The target is the cobalamin (vitamin B12) biosynthesis protein CbiX from Pseudomonadota, possibly a single domain of it.

Target sequence: MSSTQKKAVVLFGHGARDPQWAEPMKRLQSILIGQLPNVQVELAFLELMAPSLPDTVDCMAQGGVTHIQVVPIFFGRGGHLKNDFPVIMAELKARHPGLNIEATSAVGQWDAVWQAIANEIVQQV

Starting nanobody, numbered sequentially along the chain: QLQLVETGGGLVKPGGSLRLSCVVSGFSVRIYAMAWVRQAPGKELEWVSSIFGLTGTIYYEDSVKGRFTISTDNAKNTLYLQMSSLKPEDTAVYYCARAMSPLPDATYTHWGQGTQVTVSS

Predicted structure:
Amino acid sequence: MSSTQKKAVVLFGHGARDPQWAEPMKRLQSILIGQLPNVQVELAFLELMAPSLPDTVDCMAQGGVTHIQVVPIFFGRGGHLKNDFPVIMAELKARHPGLNIEATSAVGQWDAVWQAIANEIVQQV
Amino acid sequence: QLQLVETGGGLVKPGGSLRLSCVVSGFSVRIYAMAWVRQAPGKELEWVSSIFGLTGTIYYEDSVKGRFTISTDNAKNTLYLQMSSLKPEDTAVYYCARAMSPLPDATYTHWGQGTQVTVSS
Repeated sequence: MSSTQKKAVVLFGHGARDPQWAEPMKRLQSILIGQLPNVQVELAFLELMAPSLPDTVDCMAQGGVTHIQVVPIFFGRGGHLKNDFPVIMAELKARHPGLNIEATSAVGQWDAVWQAIANEIVQQV
Repeated sequence: QLQLVETGGGLVKPGGSLRLSCVVSGFSVRIYAMAWVRQAPGKELEWVSSIFGLTGTIYYEDSVKGRFTISTDNAKNTLYLQMSSLKPEDTAVYYCARAMSPLPDATYTHWGQGTQVTVSS
């Protein structure tokens, strides 16, 4: 009889065979851990790096997480984000009916992200 | 409860064909990487083929390329391995496994019991 919410954030990326692909996401994770002390912050990947998003969610549910916010670290809404991500989310919600699983829009849809990028570009010219 | 059950093994002559099936319950084969892994008598486990059905990504070990075909049927929640042009070297216990990625060096989290394939005259 626990009503305590145990929250997690999953930074979701495409992944690649080269482990260096994940370095920017690890940097973001480190920042968020410092800013969200009561929230578990994990990385997950679509297919070419472990852990996958489904494996990550399964593990979190086993560990007693009750609320998961999935944050897609994608610039565009390419085929994987448009076609594959909704399927994964739907199947995970069905597999874990007691778990609150939600997703933000992809970071590439956030005006603040584009403003930060633009500010850096301005400094370079 | 997660369960992976292989069937379809047996004795076959060189050049013959077999189709292995792995019926999965407790998770969707569609959204997890799945693999076939084999073990010949006295040998270490050898990765054979992997599939991530959602994206269509498929890999084969070099010695089986062109002879083996991995596939899934999401409606039956089943993984298949169609084997043709079988050789005595293909003799092994074949395991269905859930993998953390479709890459050959992946970690496997769940295994079936295996099905024996014997290729001999």

All structures and effects on binding described here are a prediction model's presumably reasonable guesses, not measurements.

The first variant carries I31M in the binder's CDR1, and predicted binding is essentially unchanged. I31 rests against target residues P54, I88, E91 and L92, whereas methionine keeps only I88 and E91. Nearby, the binder loses the G26 backbone hydrogen bond to target R95, the R30 salt bridge to target E91 and the Y32 contact with target D55, while its S101 gains a contact with target L48. These shifts do not explain why the mutation costs so little. The starting design remains the baseline.

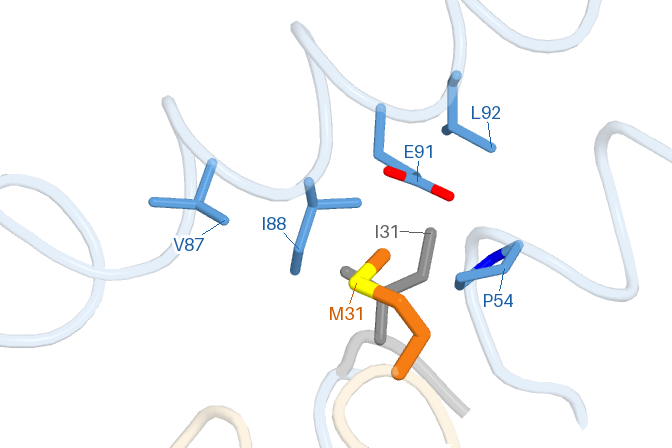
I31M with target P54, V87, I88, E91 and L92, showing the old side chain in gray, the new one in orange and target residues in blue. Each close-up shows one of several predicted models, with close polar atoms joined by dashes; the description keeps to bonds found in a majority of the models.

T55R, in CDR2, is predicted to be neutral. The threonine touches target L46, E47 and H80 and donates or accepts a hydrogen bond with E47. Arginine gives up L46 but forms salt bridges with target E47 and D84, and binder T57 settles against E47. Exposed charge pairs often yield little, because both partners must shed water and a flexible side chain must be held still, which may be the case here. The baseline keeps T55.

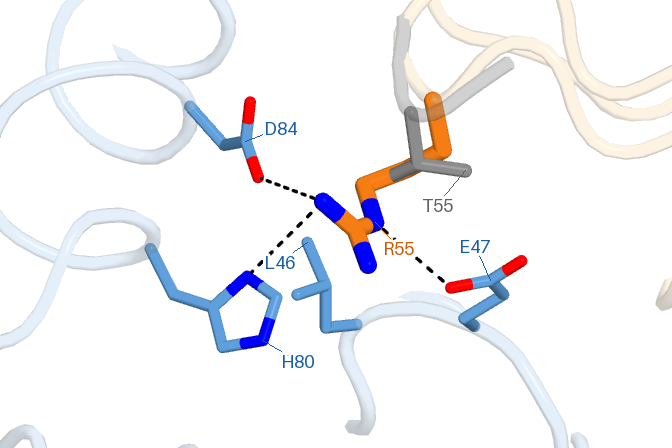
T55R beside target L46, E47, H80 and D84.

The CDR3 pair M100D+L103Y comes out behind in the prediction. In the baseline, M100 lies against target A50 and P51, and L103 against target R17 and L48. The variant cannot be placed reliably, so its contacts are unknown. Aspartate may be too polar for the first site or tyrosine too bulky for the second, but their effects cannot be separated, and neither is kept.

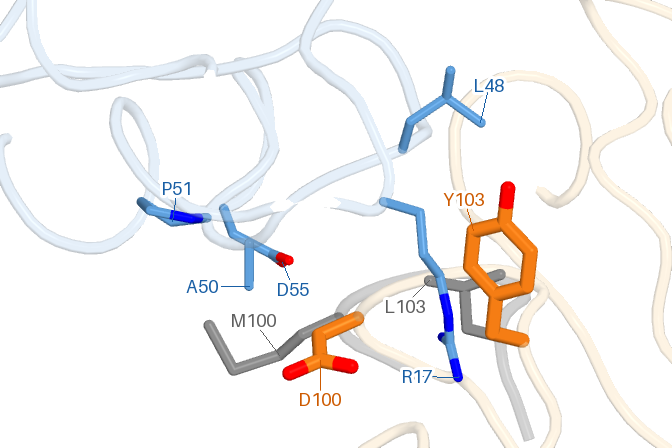
M100D+L103Y with target R17, L48, A50, P51 and D55.

With F52V in CDR2, the nanobody is predicted to bind much more weakly. The phenylalanine ring covers L46 and E47 in a target loop. No dependable binding mode emerges for the variant, but valine is probably too short to reach the same surface. F52 stays.

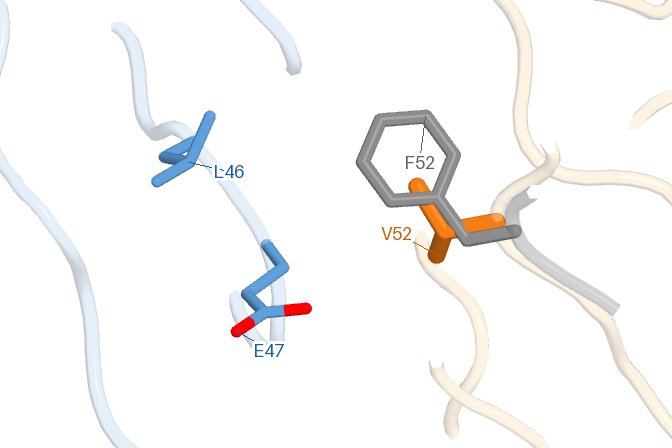
F52V next to target L46 and E47.

L54K, also in CDR2, has a strongly negative predicted effect. The leucine sits against D84, V87 and I88 on a target helix, and with lysine the arrangement of the complex becomes uncertain. Although target D84 might seem to invite a positive charge, V87 and I88 make this a largely nonpolar patch, where burying a charge is likely to be costly. The mutation is dropped.

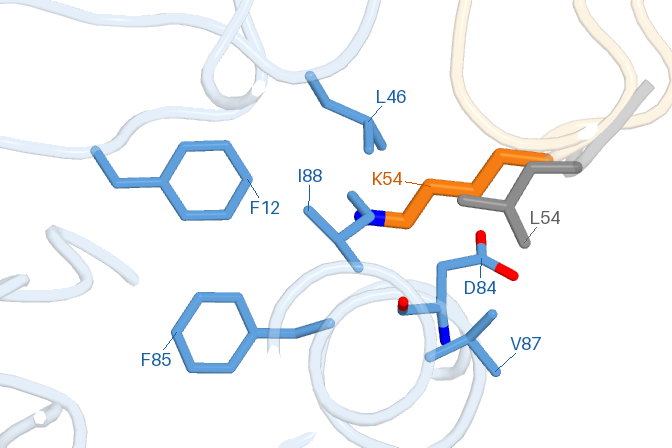
L54K laid onto the baseline's pose, with target F12, L46, D84, F85, V87 and I88.

S101T changes CDR3, and predicted binding is improved. Serine only grazes target E47, while threonine fits against target M49 and A50. Threonine retains the hydroxyl and adds a methyl group, which plausibly fills a small gap beside these nonpolar residues. Binder M100 loses its contact with target P51, apparently an affordable trade. This variant becomes the baseline.

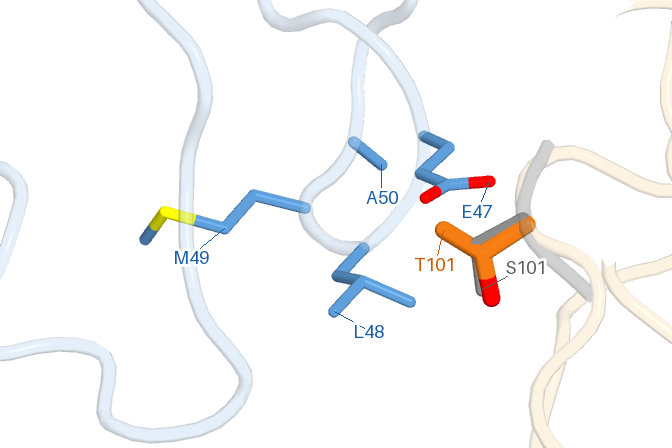
S101T alongside target E47, L48, M49 and A50.

On the baseline containing T101, L54K is predicted to be strongly deleterious. The leucine that meets target D84, V87 and I88 is again replaced, and again no trustworthy complex results. Better packing in CDR3 does not appear to compensate for a charge at this CDR2 position, so L54 is retained.

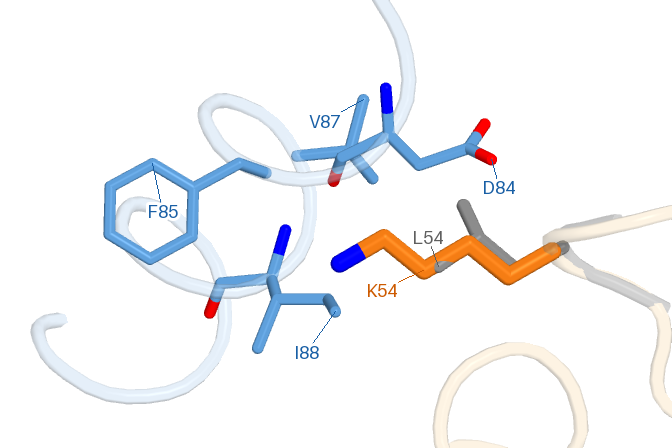
L54K superimposed on the baseline's pose, near target D84, F85, V87 and I88.

L54Y puts an aromatic ring at the same position and comes out far behind in the prediction. The variant has no well-defined placement to compare with leucine's fit against target D84, V87 and I88. Tyrosine is uncharged, so charge cannot be the only concern at this site. Its long, flat shape or its hydroxyl may suit the patch poorly, and the baseline stands.

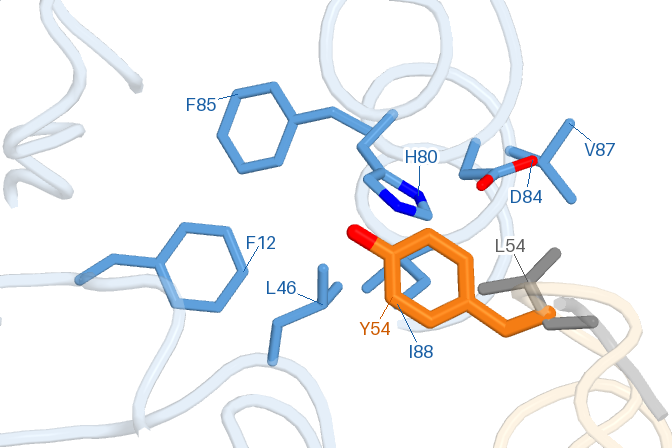
L54Y among target F12, L46, H80, D84, F85, V87 and I88.

For G26D in CDR1, the predicted effect is positive. Glycine and aspartate make the same backbone hydrogen bond to target R95, and the new side chain adds no direct interaction, so the contacts do not explain the gain. Aspartate could restrict a loop that glycine leaves flexible, or feel a longer-range attraction to target R95. G26D joins S101T in the baseline.

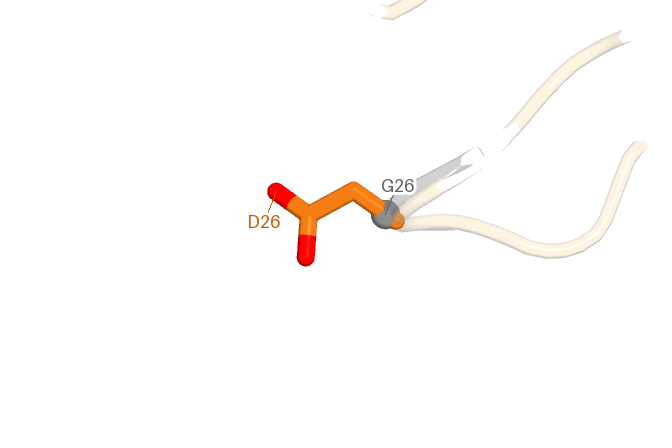
G26D on the binder, with no target residue close enough to be drawn.

I31L, in CDR1, sharply reduces predicted binding. Leucine still reaches target P54 and E91 but loses isoleucine's contacts with target I88 and L92. The disturbance extends to CDR2, where binder L54 loses touch with target D84 and V87. Leucine and isoleucine differ only in where they branch, which points to shape as the cause. The tolerated methionine is unbranched and preserves both the contact with target I88 and the packing of binder L54, perhaps because it can bend to fit. I31 stays.

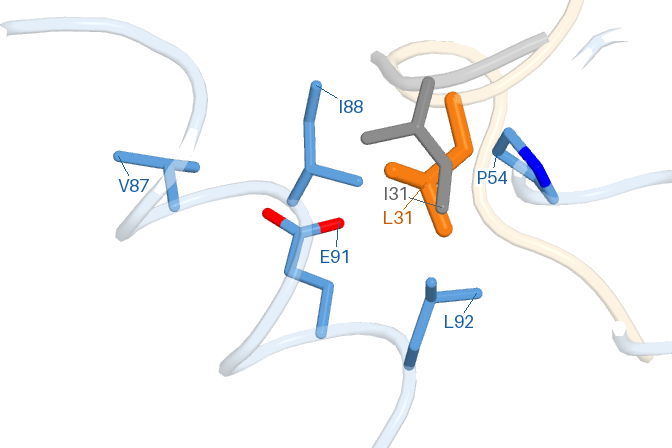
I31L with target P54, V87, I88, E91 and L92.

The L54N variant is predicted to bind far more weakly than the baseline. Asparagine is close to leucine in size, yet it holds on to target I88 alone and loses D84 and V87. A polar amide is presumably a poor substitute for leucine's methyl groups against this helix. Approximate size seems insufficient here, and the mutation is set aside.

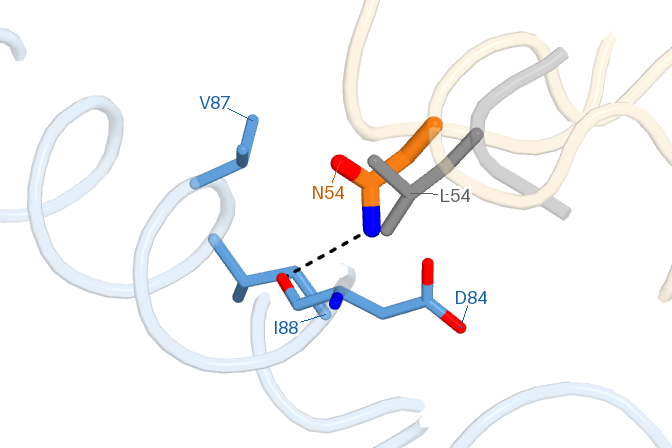
L54N facing target D84, V87 and I88.

L54K, now made on the baseline with both D26 and T101, again has a large negative predicted effect. Leucine's contacts with target D84, V87 and I88 give way to a complex that cannot be modelled with confidence. The same result on different backgrounds suggests a local mismatch, and together with tyrosine and asparagine it argues for a compact aliphatic side chain. The baseline keeps its leucine.

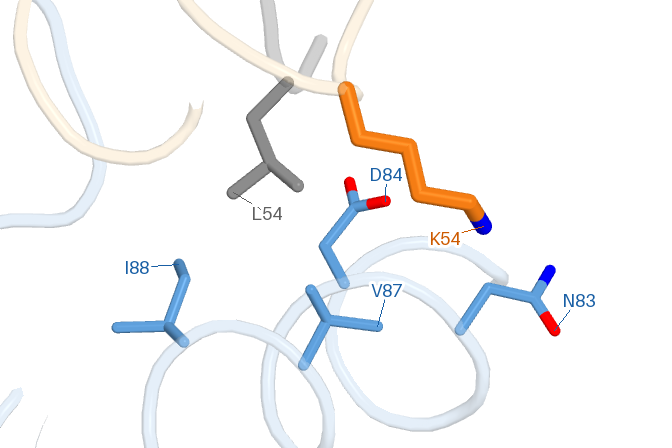
L54K near target N83, D84, V87 and I88.

G53A+R98K combines a CDR2 and a CDR3 mutation and is predicted to be beneficial. Binder position 53 makes no consistent contact with the target as either glycine or alanine. Binder R98 forms salt bridges with target D55 and D58 but also lies near the positive charge of target R95. Lysine keeps the bridge to D55, gives up the one to D58 and avoids the close approach to R95. Relief of that repulsion may outweigh the lost bridge, or alanine may steady CDR2. Neither mutation is tested alone, so neither can take the credit, and both enter the baseline.

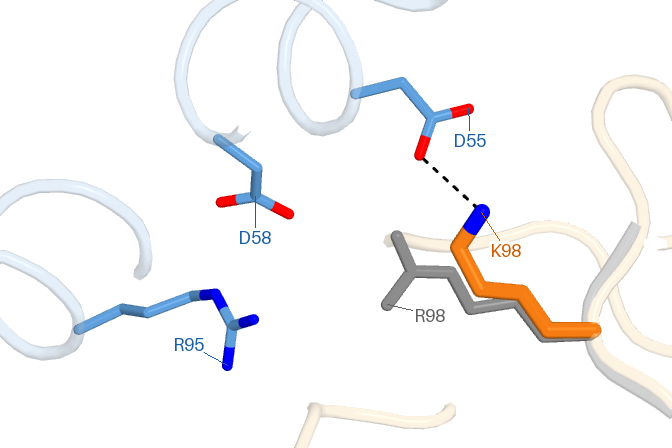
R98K with target D55, D58 and R95.

Predicted binding is greatly reduced by R30G+I31V in CDR1. In the baseline, R30 leans on target V87 and pairs with the charge of target E91, while I31 contacts target P54, I88, E91 and L92. Glycine removes the first side chain and valine shortens the second, and the variant finds no reliable position on the target. Lost packing, a lost salt bridge or a looser loop could each contribute, with no way to divide the blame. Both mutations are discarded.

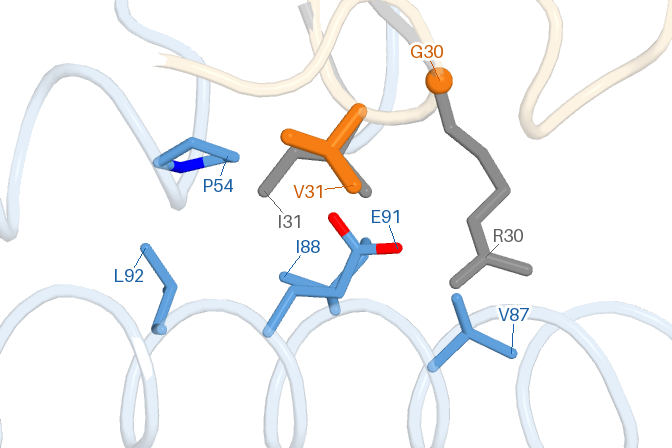
R30G+I31V laid onto the baseline's pose, with target P54, V87, I88, E91 and L92.

T101D, in CDR3, falls far behind in the prediction. Where threonine nestles against target M49 and A50, aspartate only brushes target E47 and A50. A new contact between binder M100 and target D55 does not make up the difference. The mutation removes the methyl group and brings a negative charge toward target E47, and both changes are likely to hurt. T101 is kept.

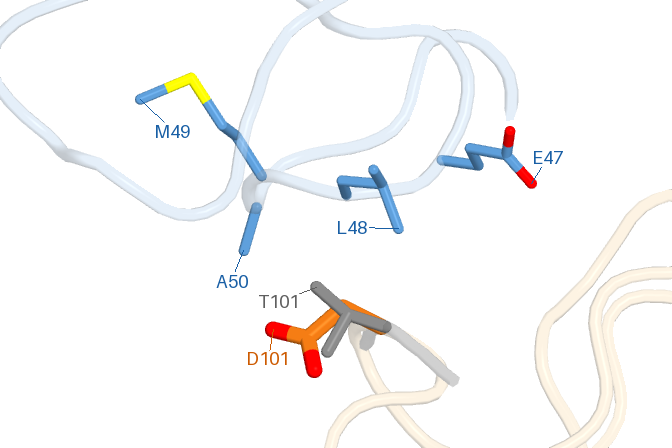
T101D beside target E47, L48, M49 and A50.

Y32F removes a hydroxyl from CDR1, and the predicted effect is negative. In the current baseline, the tyrosine lies against target P54, D55 and D58 and hydrogen-bonds to target D58 and R95. Phenylalanine stays on P54 and D55 but loses D58 and the hydrogen bonds, and binder I31 slips away from target L92. The hydroxyl therefore seems to anchor the ring and may help position its neighbor. The baseline retains Y32.

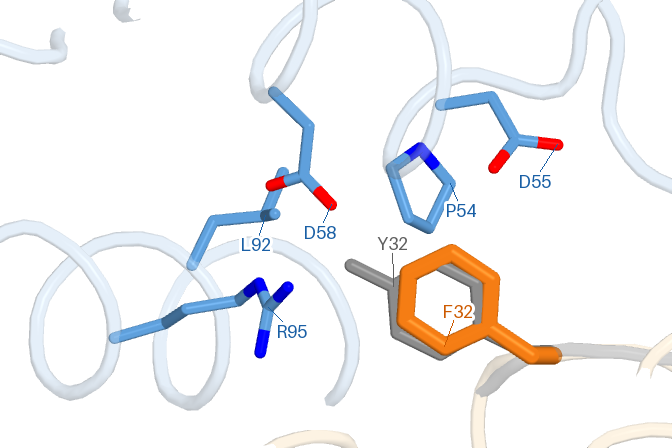
Y32F with target P54, D55, D58, L92 and R95.

The best design of the series is G26D+G53A+R98K+S101T. It comes out far ahead of the starting nanobody in the prediction, and its interface is modelled with confidence.

Final sequence: QLQLVETGGGLVKPGGSLRLSCVVSDFSVRIYAMAWVRQAPGKELEWVSSIFALTGTIYYEDSVKGRFTISTDNAKNTLYLQMSSLKPEDTAVYYCAKAMTPLPDATYTHWGQGTQVTVSS

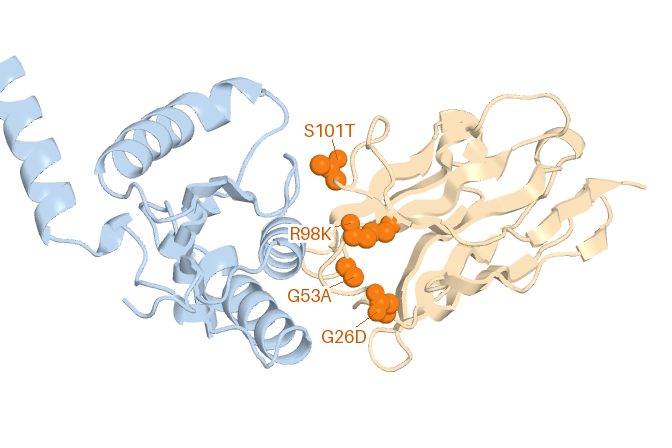
The whole final complex, with the target in pale blue, the binder in pale orange and the side chains that differ from the start as orange spheres.

Against this target, the predictions favor closely fitting aliphatic side chains on the helical surface around target V87, I88 and L92. Binder I31 and L54 supply them, with methionine tolerated at position 31. Polar interactions border this patch: binder S28 and R30 engage target E91, and the hydroxyl of binder Y32 reaches target D58 and R95. Aspartate is preferred to glycine at binder position 26, and K98, which pairs with target D55, is favored in combination with binder A53.

Along the target loop from L46 to A50, the predictions favor a large ring at binder position 52 and a small, uncharged threonine at 101. Binder T55 and T57 hydrogen-bond to target E47, and arginine at 55 brings no predicted advantage. The nonpolar binder pair M100 and L103 fares better than aspartate and tyrosine together. The binder changes to avoid are a charged, polar or aromatic residue at 54, leucine at 31, trimming 30 and 31 together, shrinking 52, removing the hydroxyl at 32 and placing a negative charge at 101.